# Fitting a helical minibinder to a DUF4365 protein

The site on this bacterial DUF4365 domain-containing protein posed a problem of mixed chemistry. Methionine, valine, isoleucine and tryptophan side chains lay among charged residues and exposed backbone groups. A binder had to cover the greasy parts without leaving polar atoms buried and unpaired.

The target sequence: MTFRPKYETFEDLSKETIAIKKFISSFGEPVDFAKLPIQYKMDFCLIDNKTIKTFVEVKCRTNEKIAFSTYIISMSKVVVARSYSDFGVNCILLVQWTDQMGWVDLSSKEWDAKIGGRKDRGDWQDIEPVVHIPISEFNTVGEA

The starting minibinder: DKEFEIAIKKAKKAKNFEELEKVVLELAQKILKKKNPLSKKDIEQFFELLELFRDYAKKELKQ

Predicted starting complex, target first:
């Protein structure tokens, strides 16, 4: 005798929604989440006791975590994430690899900037400043 | 912030892509090490710098 609203079930099955639910389930207390408007440039906010102090950018990868020594993120995303510090909001990057999940703080870490993007012959698409985050800096999320 | 205005001026005067890369990376590195929040103007100027950078990169490849 169970029915589920069609729209809620559909949203629950998205890769990013699945990832954020796994992340939250690893907490020792109830925490909710909500999808942010696209203009915020971050995927979700976390809601703890009716308070919002965290935004989360979610990335789902098709490789295992150790397939590469670093995770590459655009400097554009880092700048946006750090712009929220004025509002008392901390931003994290949550990555779902094929074999595990981890997160890292975007707001306060010191990293080295590099120029990244595709450098194929005759194709400079997505050439931009980036950060190479060592995979060792990710905090592993508990069991999936 | 003066650092962002200076970076844009240097970017507009860059003679080659390598000079522009240095300008972009130096500003990005300063942002990563900065303890104070970025102002709205700082963010806008950083994205202006990225636009200059992307435009130059496209010209280098005749895209």
């Amino acid at each position: 005798m169970t029915f589920r609203p069609k729209y809620e079930t559909f949203e629950d099955l998205s890769k990013e929604t699945i990832a954020i639910k796994k992340f939250i389930s690893s907490f020792g207390e109830p925490v909710d989440f909500a999808k942010l408007p696209i203009q915020y440039k971050m995927d979700f906010c976390l809601i703890d006791n009716k308070t919002i102090k965290t935004f989360v950018e979610v990335k789902c990868r098709t490789n295992e975590k150790i397939a590469f020594s670093t995770y590459i993120i655009s400097m554009s995303k880092v700048v946006v994430a750090r712009s929220y510090s004025d509002f008392g909001v901390n931003c994290i990057l949550l990555v779902q690899w094929t074999d595990q999940m981890g997160w890292v703080d975007l707001s306060s870490k010191e990293w080295d900037a590099k120029i990244g993007g595709r450098k194929d012959r005759g194709d400079w698409q997505d050439i931009e400043p980036v950060v190479h985050i060592p995979i060792s800096e990710f905090n592993t999320v508990g069991e999936a | 912030d003066k650092e962002f205005e200076i970076a844009i001026k240097k970017a507009k005067k860059a003679k080659n892509f390598e000079e522009l890369e240095k300008v972009v990376l130096e500003l990005a590195q300063k942002i990563l090490k900065k303890k104070n929040p970025l102002s709205k103007k700082d963010i806008e100027q950083f994205f202006e710098l990225l636009e200059l950078f992307r435009d130059y990169a496209k010209k280098e490849l005749k895209q």

Every structure and binding outcome here came from prediction, and none was measured. In each round, a script made substitutions in the best design so far, the template. The binder had 63 residues, so all higher residue numbers below belong to the target.

## The patch around target Met75 and Val79

Round 1 combined A28E/L32I/A57G. On binder helix 2, Ala28 rested on target Met75, while Leu32 contacted Met75, Asp112, Ala113 and Val131 and hydrogen-bonded to Arg82 through its backbone. Ala57, on helix 3, grazed Trp124. The set was expected to hurt badly, and no reliable binding arrangement emerged. A carboxylate beside Met75 was a plausible cause, although isoleucine's different branching or glycine's weak helix preference could have contributed.

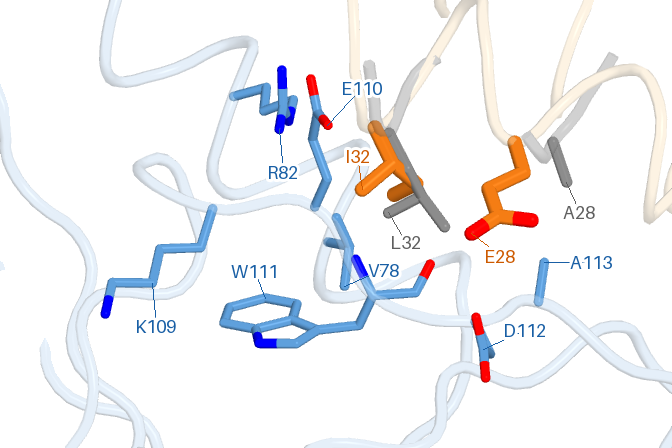
L32I and A28E near target Arg82, Asp112 and Ala113, with old side chains gray, new ones orange and target residues blue. Here and below, any dashes link polar atoms that lie close in one sampled model; a bond that most other predictions lack is treated as absent in the text.

Round 2 tried I31D/P37N/I43S. The binder's Ile31 had lain against target Met75 and Val79, its loop residue Pro37 against Asp86, and Ile43 against Val79 and Ser83. These substitutions were also expected to hurt greatly, leaving the binder's placement uncertain. Exchanging two isoleucines for polar residues probably removed hydrophobic cover, but the individual effects could not be separated.

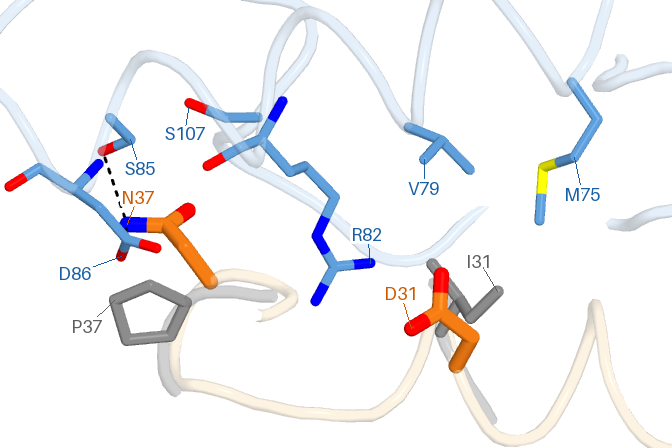
P37N and I31D with target Met75, Val79, Arg82 and Asp86.

In round 3, E21M/L32M/F46M replaced binder Glu21, which touched target Ile115, along with Leu32 between Met75 and Val131 and Phe46 over Met75 and Val79. The expected harm was large, and no dependable complex was modelled. Methionine is nonpolar but flexible, so hydrophobicity alone was perhaps no replacement for shape. The lost glutamate could also have mattered.

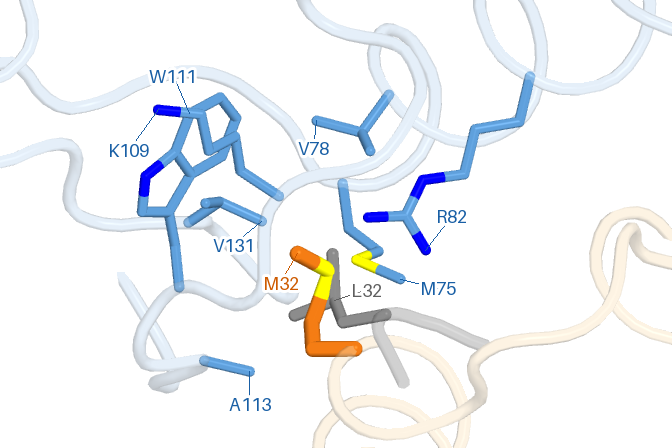
L32M among target Met75, Val78, Ala113 and Val131.

## Along helix 3, from target Trp124 to Val79

Round 4 made R54K on binder helix 3, where the arginine had no lasting target contact. This substitution was expected to help, and it entered the template. Lys54 only brushed target Trp124. Elsewhere, the backbone of binder Ile31 gained a hydrogen bond to Arg82, while Leu32 lost contact with Asp112 and Phe53 with Glu128. These small shifts did not clearly explain the gain.

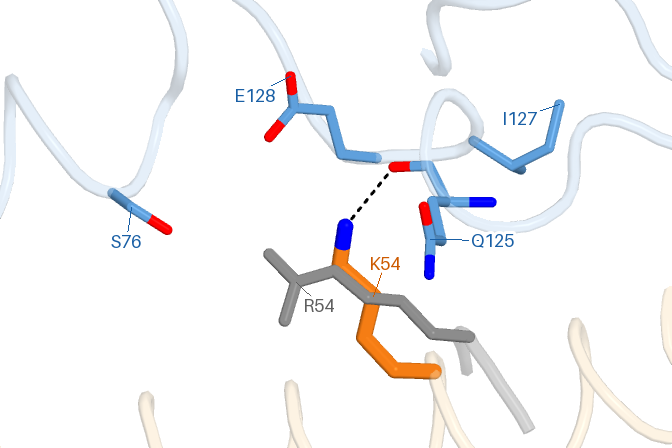
R54K with target Gln125, Ile127 and Glu128.

Binder Leu61 now lay against target Lys119, Trp124 and Ile127, and round 5 shortened it with L61A. Predicted binding was about the same, so the template stood. Alanine retained only the Trp124 contact, and the Ile31 backbone bond to Arg82 disappeared. Leucine's extra reach near the end of the helix apparently added little.

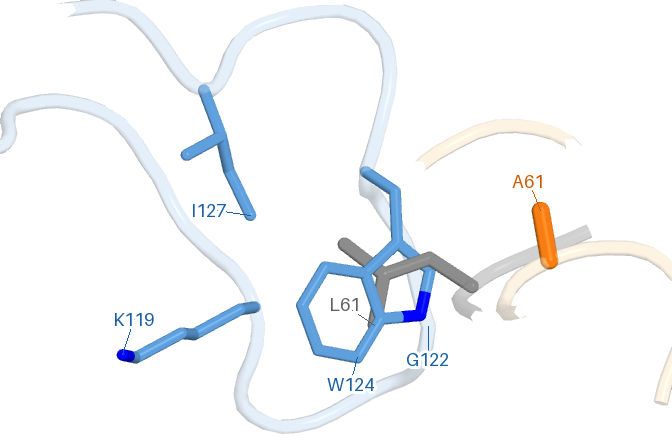
L61A beside target Lys119, Gly122, Trp124 and Ile127.

Round 6 brought F17Y/I43A/F46Y. Binder Phe17 had contacted target Ile127, Ile43 had met Val79 and Ser83, and Phe46 had covered Met75 and Val79. Together they were expected to help, and all three were carried forward. Tyr46 kept both partners, as suits a conserved aromatic ring, whereas Tyr17 and Ala43 made only glancing contacts. Target Asp112 gained a hydrogen bond from Gln29 and packing from Leu32, and binder Leu38 reached Arg82, although Ile31 left Val79 and Leu61 left Lys119. The binder may have settled more favorably near Asp112, but no single substitution could take the credit.

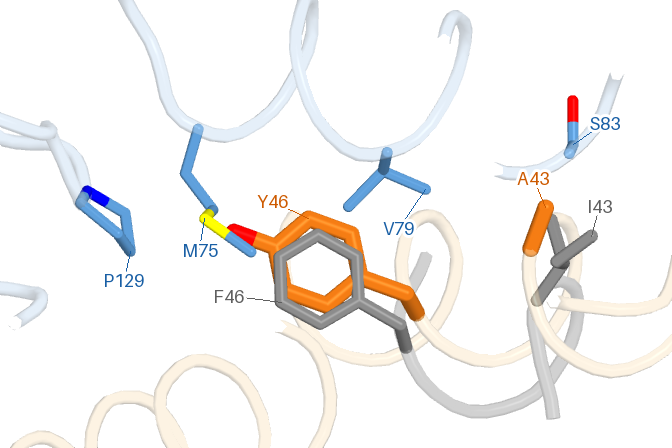
F46Y and I43A with target Met75, Val79, Ser83 and Pro129.

Round 7 tested K58R, at a binder lysine lying against target Trp124. It was expected neither to help nor to hurt, and was not kept. Arginine made the same contact, presumably because either long, cationic side chain can lie along an indole ring.

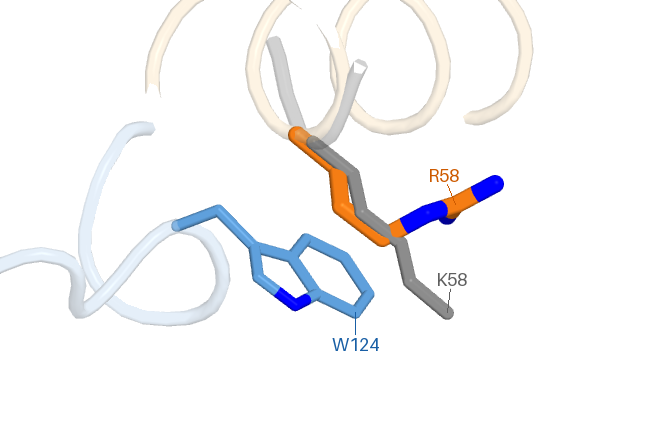
K58R next to target Trp124.

## The rims near target Asp112 and Trp124

Round 8 introduced Q29Y/Y46K/K62Y. Binder Gln29 had hydrogen-bonded to target Asp112 and to the backbone of Trp111 and Ala113. Tyr46 had covered Met75 and Val79, and Lys62 had skimmed Trp124. The combination was expected to hurt severely, and the binder could not be placed with confidence. Tyrosine probably could not reproduce the glutamine amide's bonds, and lysine brought charge to a nonpolar patch. Either might have been enough.

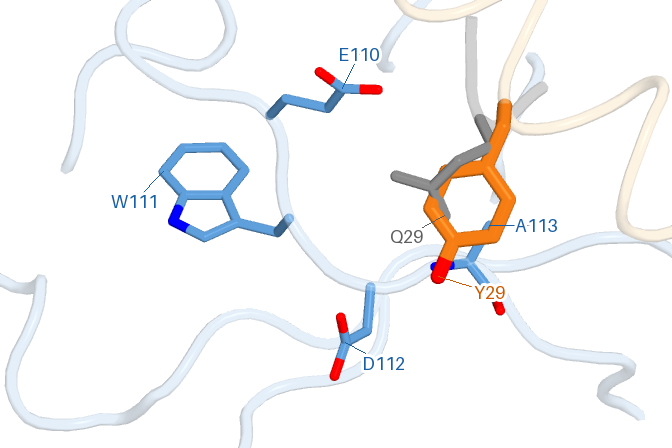
Q29Y with target Glu110, Trp111, Asp112 and Ala113.

Round 9 changed only the binder lysine that skimmed target Trp124, with K62Q. The expected effect was neutral, and the template stayed. Gln62 found no steady partner, although binder Lys40 picked up target Phe87. Position 62 seemed too peripheral to matter much.

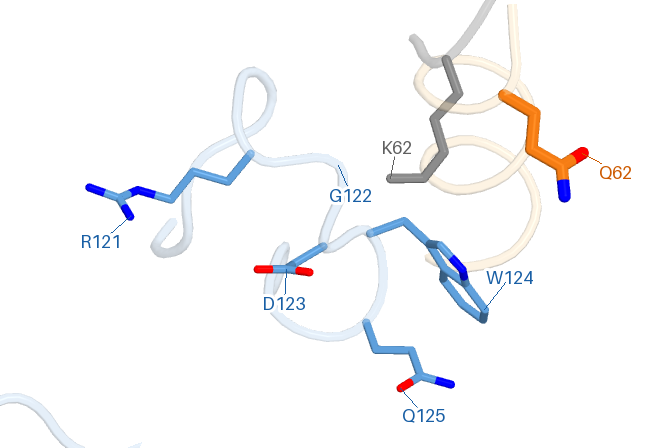
K62Q near the target stretch from Arg121 to Gln125.

In round 10, K33F replaced a helix 2 lysine that lightly touched target Glu110. Predicted binding hardly moved, and lysine was retained. Phe33 lay against Glu110 and binder Ile31 regained Val79, but Gln29 lost its hydrogen bond to Asp112. The gains and the loss may have cancelled.

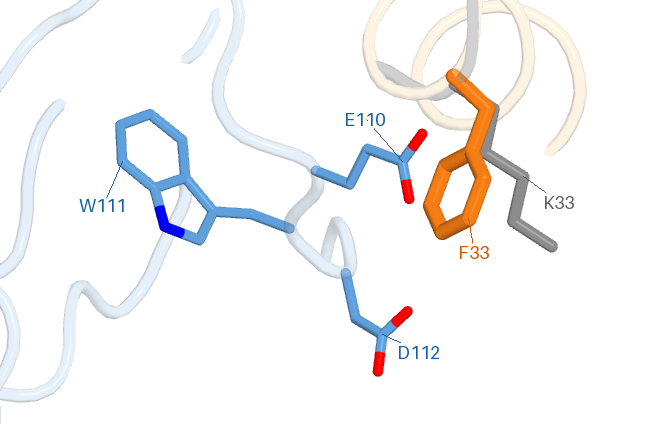
K33F beside target Glu110, Trp111 and Asp112.

## The nonpolar surface from target Met75 to Ile127

Round 11 applied I31E/L38Y/Y46I. Binder Ile31 had touched target Met75 and made a backbone hydrogen bond to Arg82. Leu38 had leaned on Val79 and Arg82, and Tyr46 on Met75 and Val79. This trio was expected to hurt a great deal, and it yielded no trustworthy complex. A new charge, a bulkier loop residue and a lost ring converged on one patch, and any of them could have spoiled the fit.

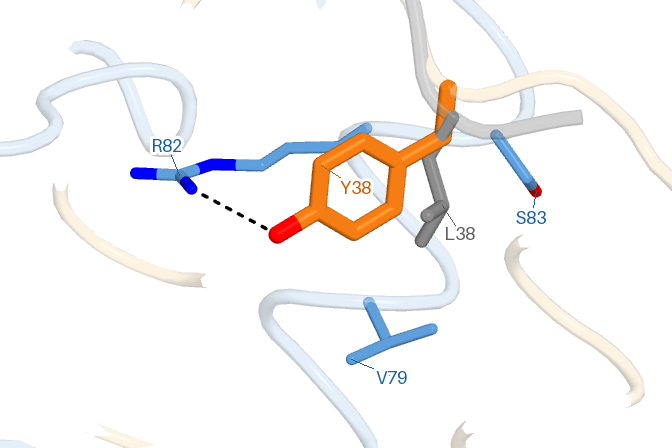
L38Y with target Val79, Arg82 and Ser83.

Round 12 made P37K/L50A/F53I. Binder Pro37 had sat against target Ser85 and Asp86, Leu50 had grazed Ser76 and Pro129, and Phe53 had covered Ile115 and Ile127. The substitutions were expected to hurt and were dropped. Lys37 kept proline's partners, but Ala50 lost Pro129 and Ile53 scarcely reached the two target isoleucines. Thinner packing from helix 3 was the likely cost, despite new contacts from Ile31 to Val79 and from Lys54 to Ile127.

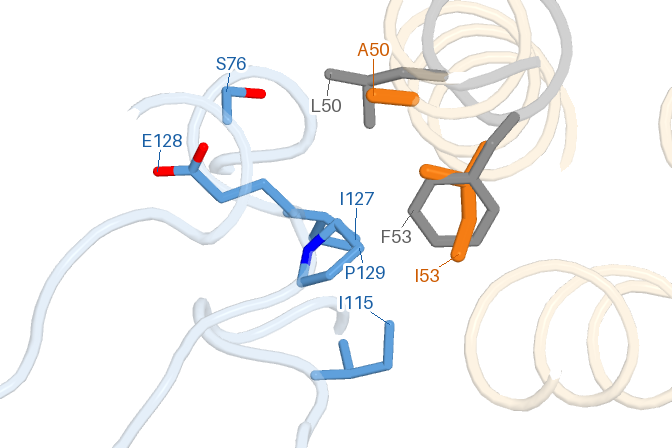
F53I and L50A with target Ser76, Ile115, Ile127 and Pro129.

Round 13 tested I31K alone, at the binder isoleucine that touched target Met75 and bonded to Arg82 through its backbone. It was expected to hurt sharply. Lys31 lost Met75 and merely brushed Arg82, which now hydrogen-bonded to the backbones of binder Lys34 and Leu38. Tyr46 gained Ser76, but Gln29 lost its bonds to Trp111, Asp112 and Ala113. Nonpolar packing at position 31 therefore seemed to hold helix 2 in register, consistent with the poor showing of aspartate and glutamate there in combinations.

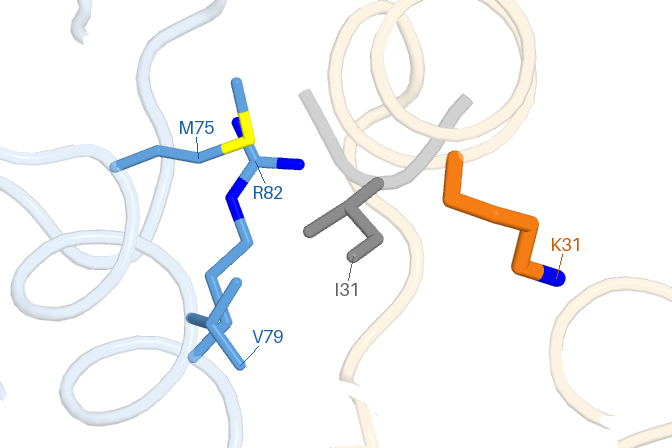
I31K with target Met75, Val79 and Arg82.

## Behind the contact face and around its edges

Round 14 made L20A on binder helix 2, where leucine had no persistent contact with the target. The smaller residue was expected to help, and this design became the template. Ala20 also stayed clear of the target, but binder Ala57 gained contact with Ile127 and Leu61 with Lys119. Removing bulk may have let the binder's helices shift, an indirect effect that the contacts could not establish.

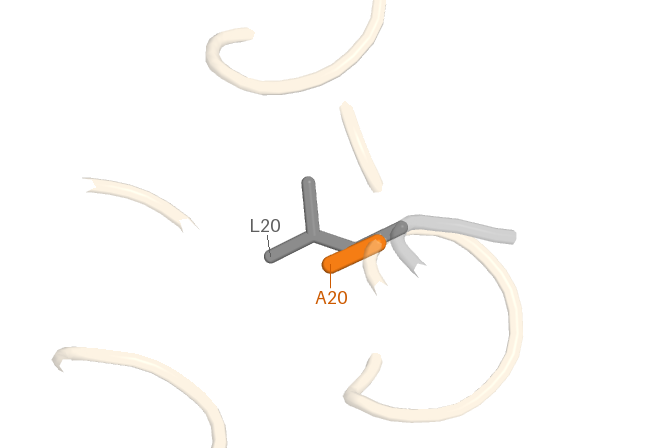
L20A on the binder, with no target residue close enough to be drawn.

Round 15 returned to L61A, with the binder leucine now touching target Lys119, Gly122, Trp124 and Ile127. No real change in binding was expected, and leucine stayed. Alanine contacted Arg121 and Trp124. As in round 5, a residue with many neighbors appeared to contribute little.

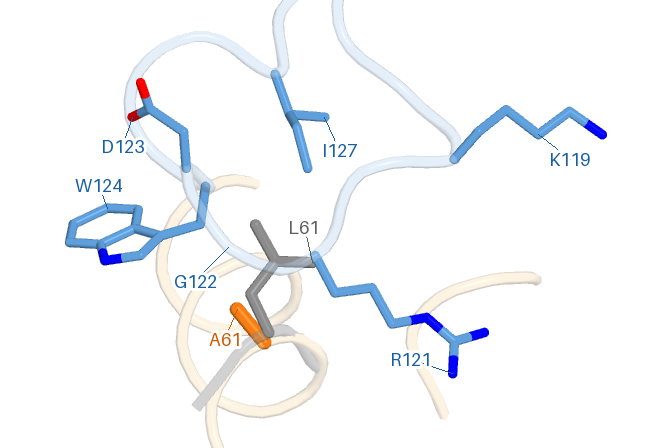
L61A among target Lys119, Arg121, Trp124 and Ile127.

Round 16 combined Q29N/A43K/Y46F. Binder Gln29 had bonded to target Trp111, Asp112 and Ala113, Ala43 had just reached Val79 and Ser83, and Tyr46 had covered Met75 and Val79. The prediction was essentially a tie, leaving the template unchanged. The shorter Asn29 kept a hydrogen bond only to the Ala113 backbone, Lys43 lay along Val79, Val80 and Ser83, and Phe46 preserved the ring's contacts. Binder Lys33 took up a bond to the Trp111 backbone, which, with the added packing, may have compensated.

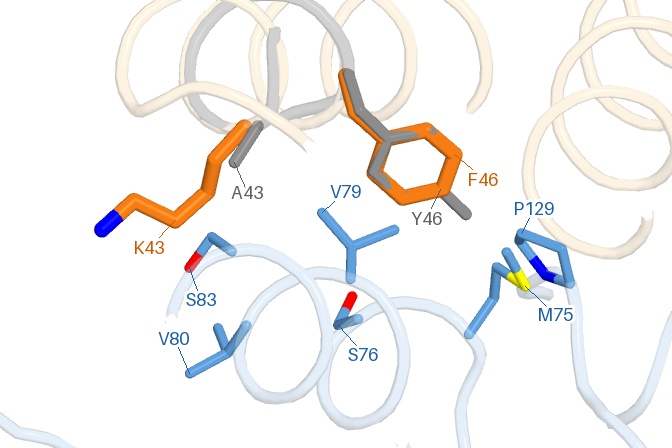
Y46F and A43K with target Met75, Val79, Val80 and Ser83.

In round 17, S39N altered a binder loop serine in faint contact with target Ser83 and Asp86. It was expected to make little difference and was not adopted. Asn39 grazed only Asp86, suggesting that either small polar residue suited this edge.

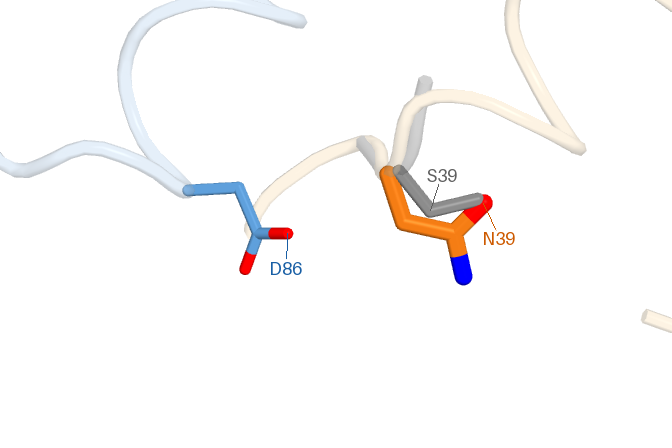
S39N near target Asp86.

## The whole interface

The best design was the template from round 14: DKEFEIAIKKAKKAKNYEEAEKVVLELAQKILKKKNPLSKKDAEQYFELLELFKDYAKKELKQ

It carried F17Y/L20A/I43A/F46Y/R54K and was predicted to bind far better than the start, with a confidently modelled interface. In that model, target Lys119 lay against binder Tyr17 and formed a salt bridge with Glu21. Binder Lys54 rested on Trp124 and hydrogen-bonded to the backbone of Gln125.

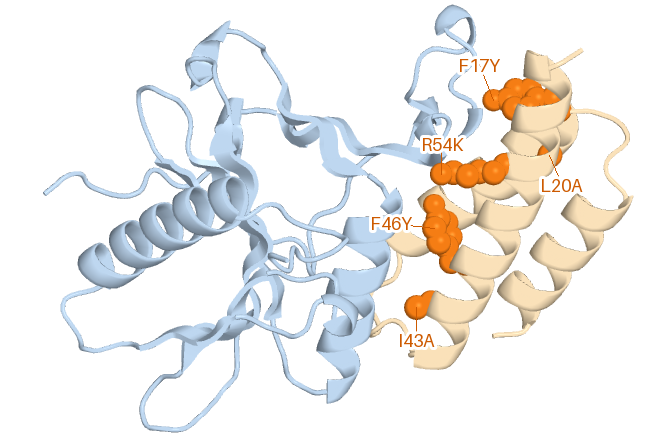
The final complex, with the target pale blue, the binder pale orange and side chains that differ from the start as orange spheres.

The predictions favored nonpolar cover for target Met75 and Val79, supplied by binder Ala28, Ile31, Leu32 and Leu38 and by a phenylalanine or tyrosine at position 46. Among these, only Ile31 was tested alone. They also favored an amide at position 29, able to pair with the target backbone around Ala113, and probably a large ring at position 53 over Ile115 and Ile127. Binder Val24, Leu25 and Phe47 added packing but were never varied.

Binder positions 33, 39, 58, 61 and 62 tolerated the single substitutions tried, while lysine at 54 and alanine at 20 were each expected to help despite little or no direct contact when introduced. The clearest thing to avoid was charge at position 31. On the weaker evidence of combined substitutions, the predictions also disfavored charge at 28 or 46, reshaping Leu32, a bulky ring at 29, and trimming positions 50 and 53 together.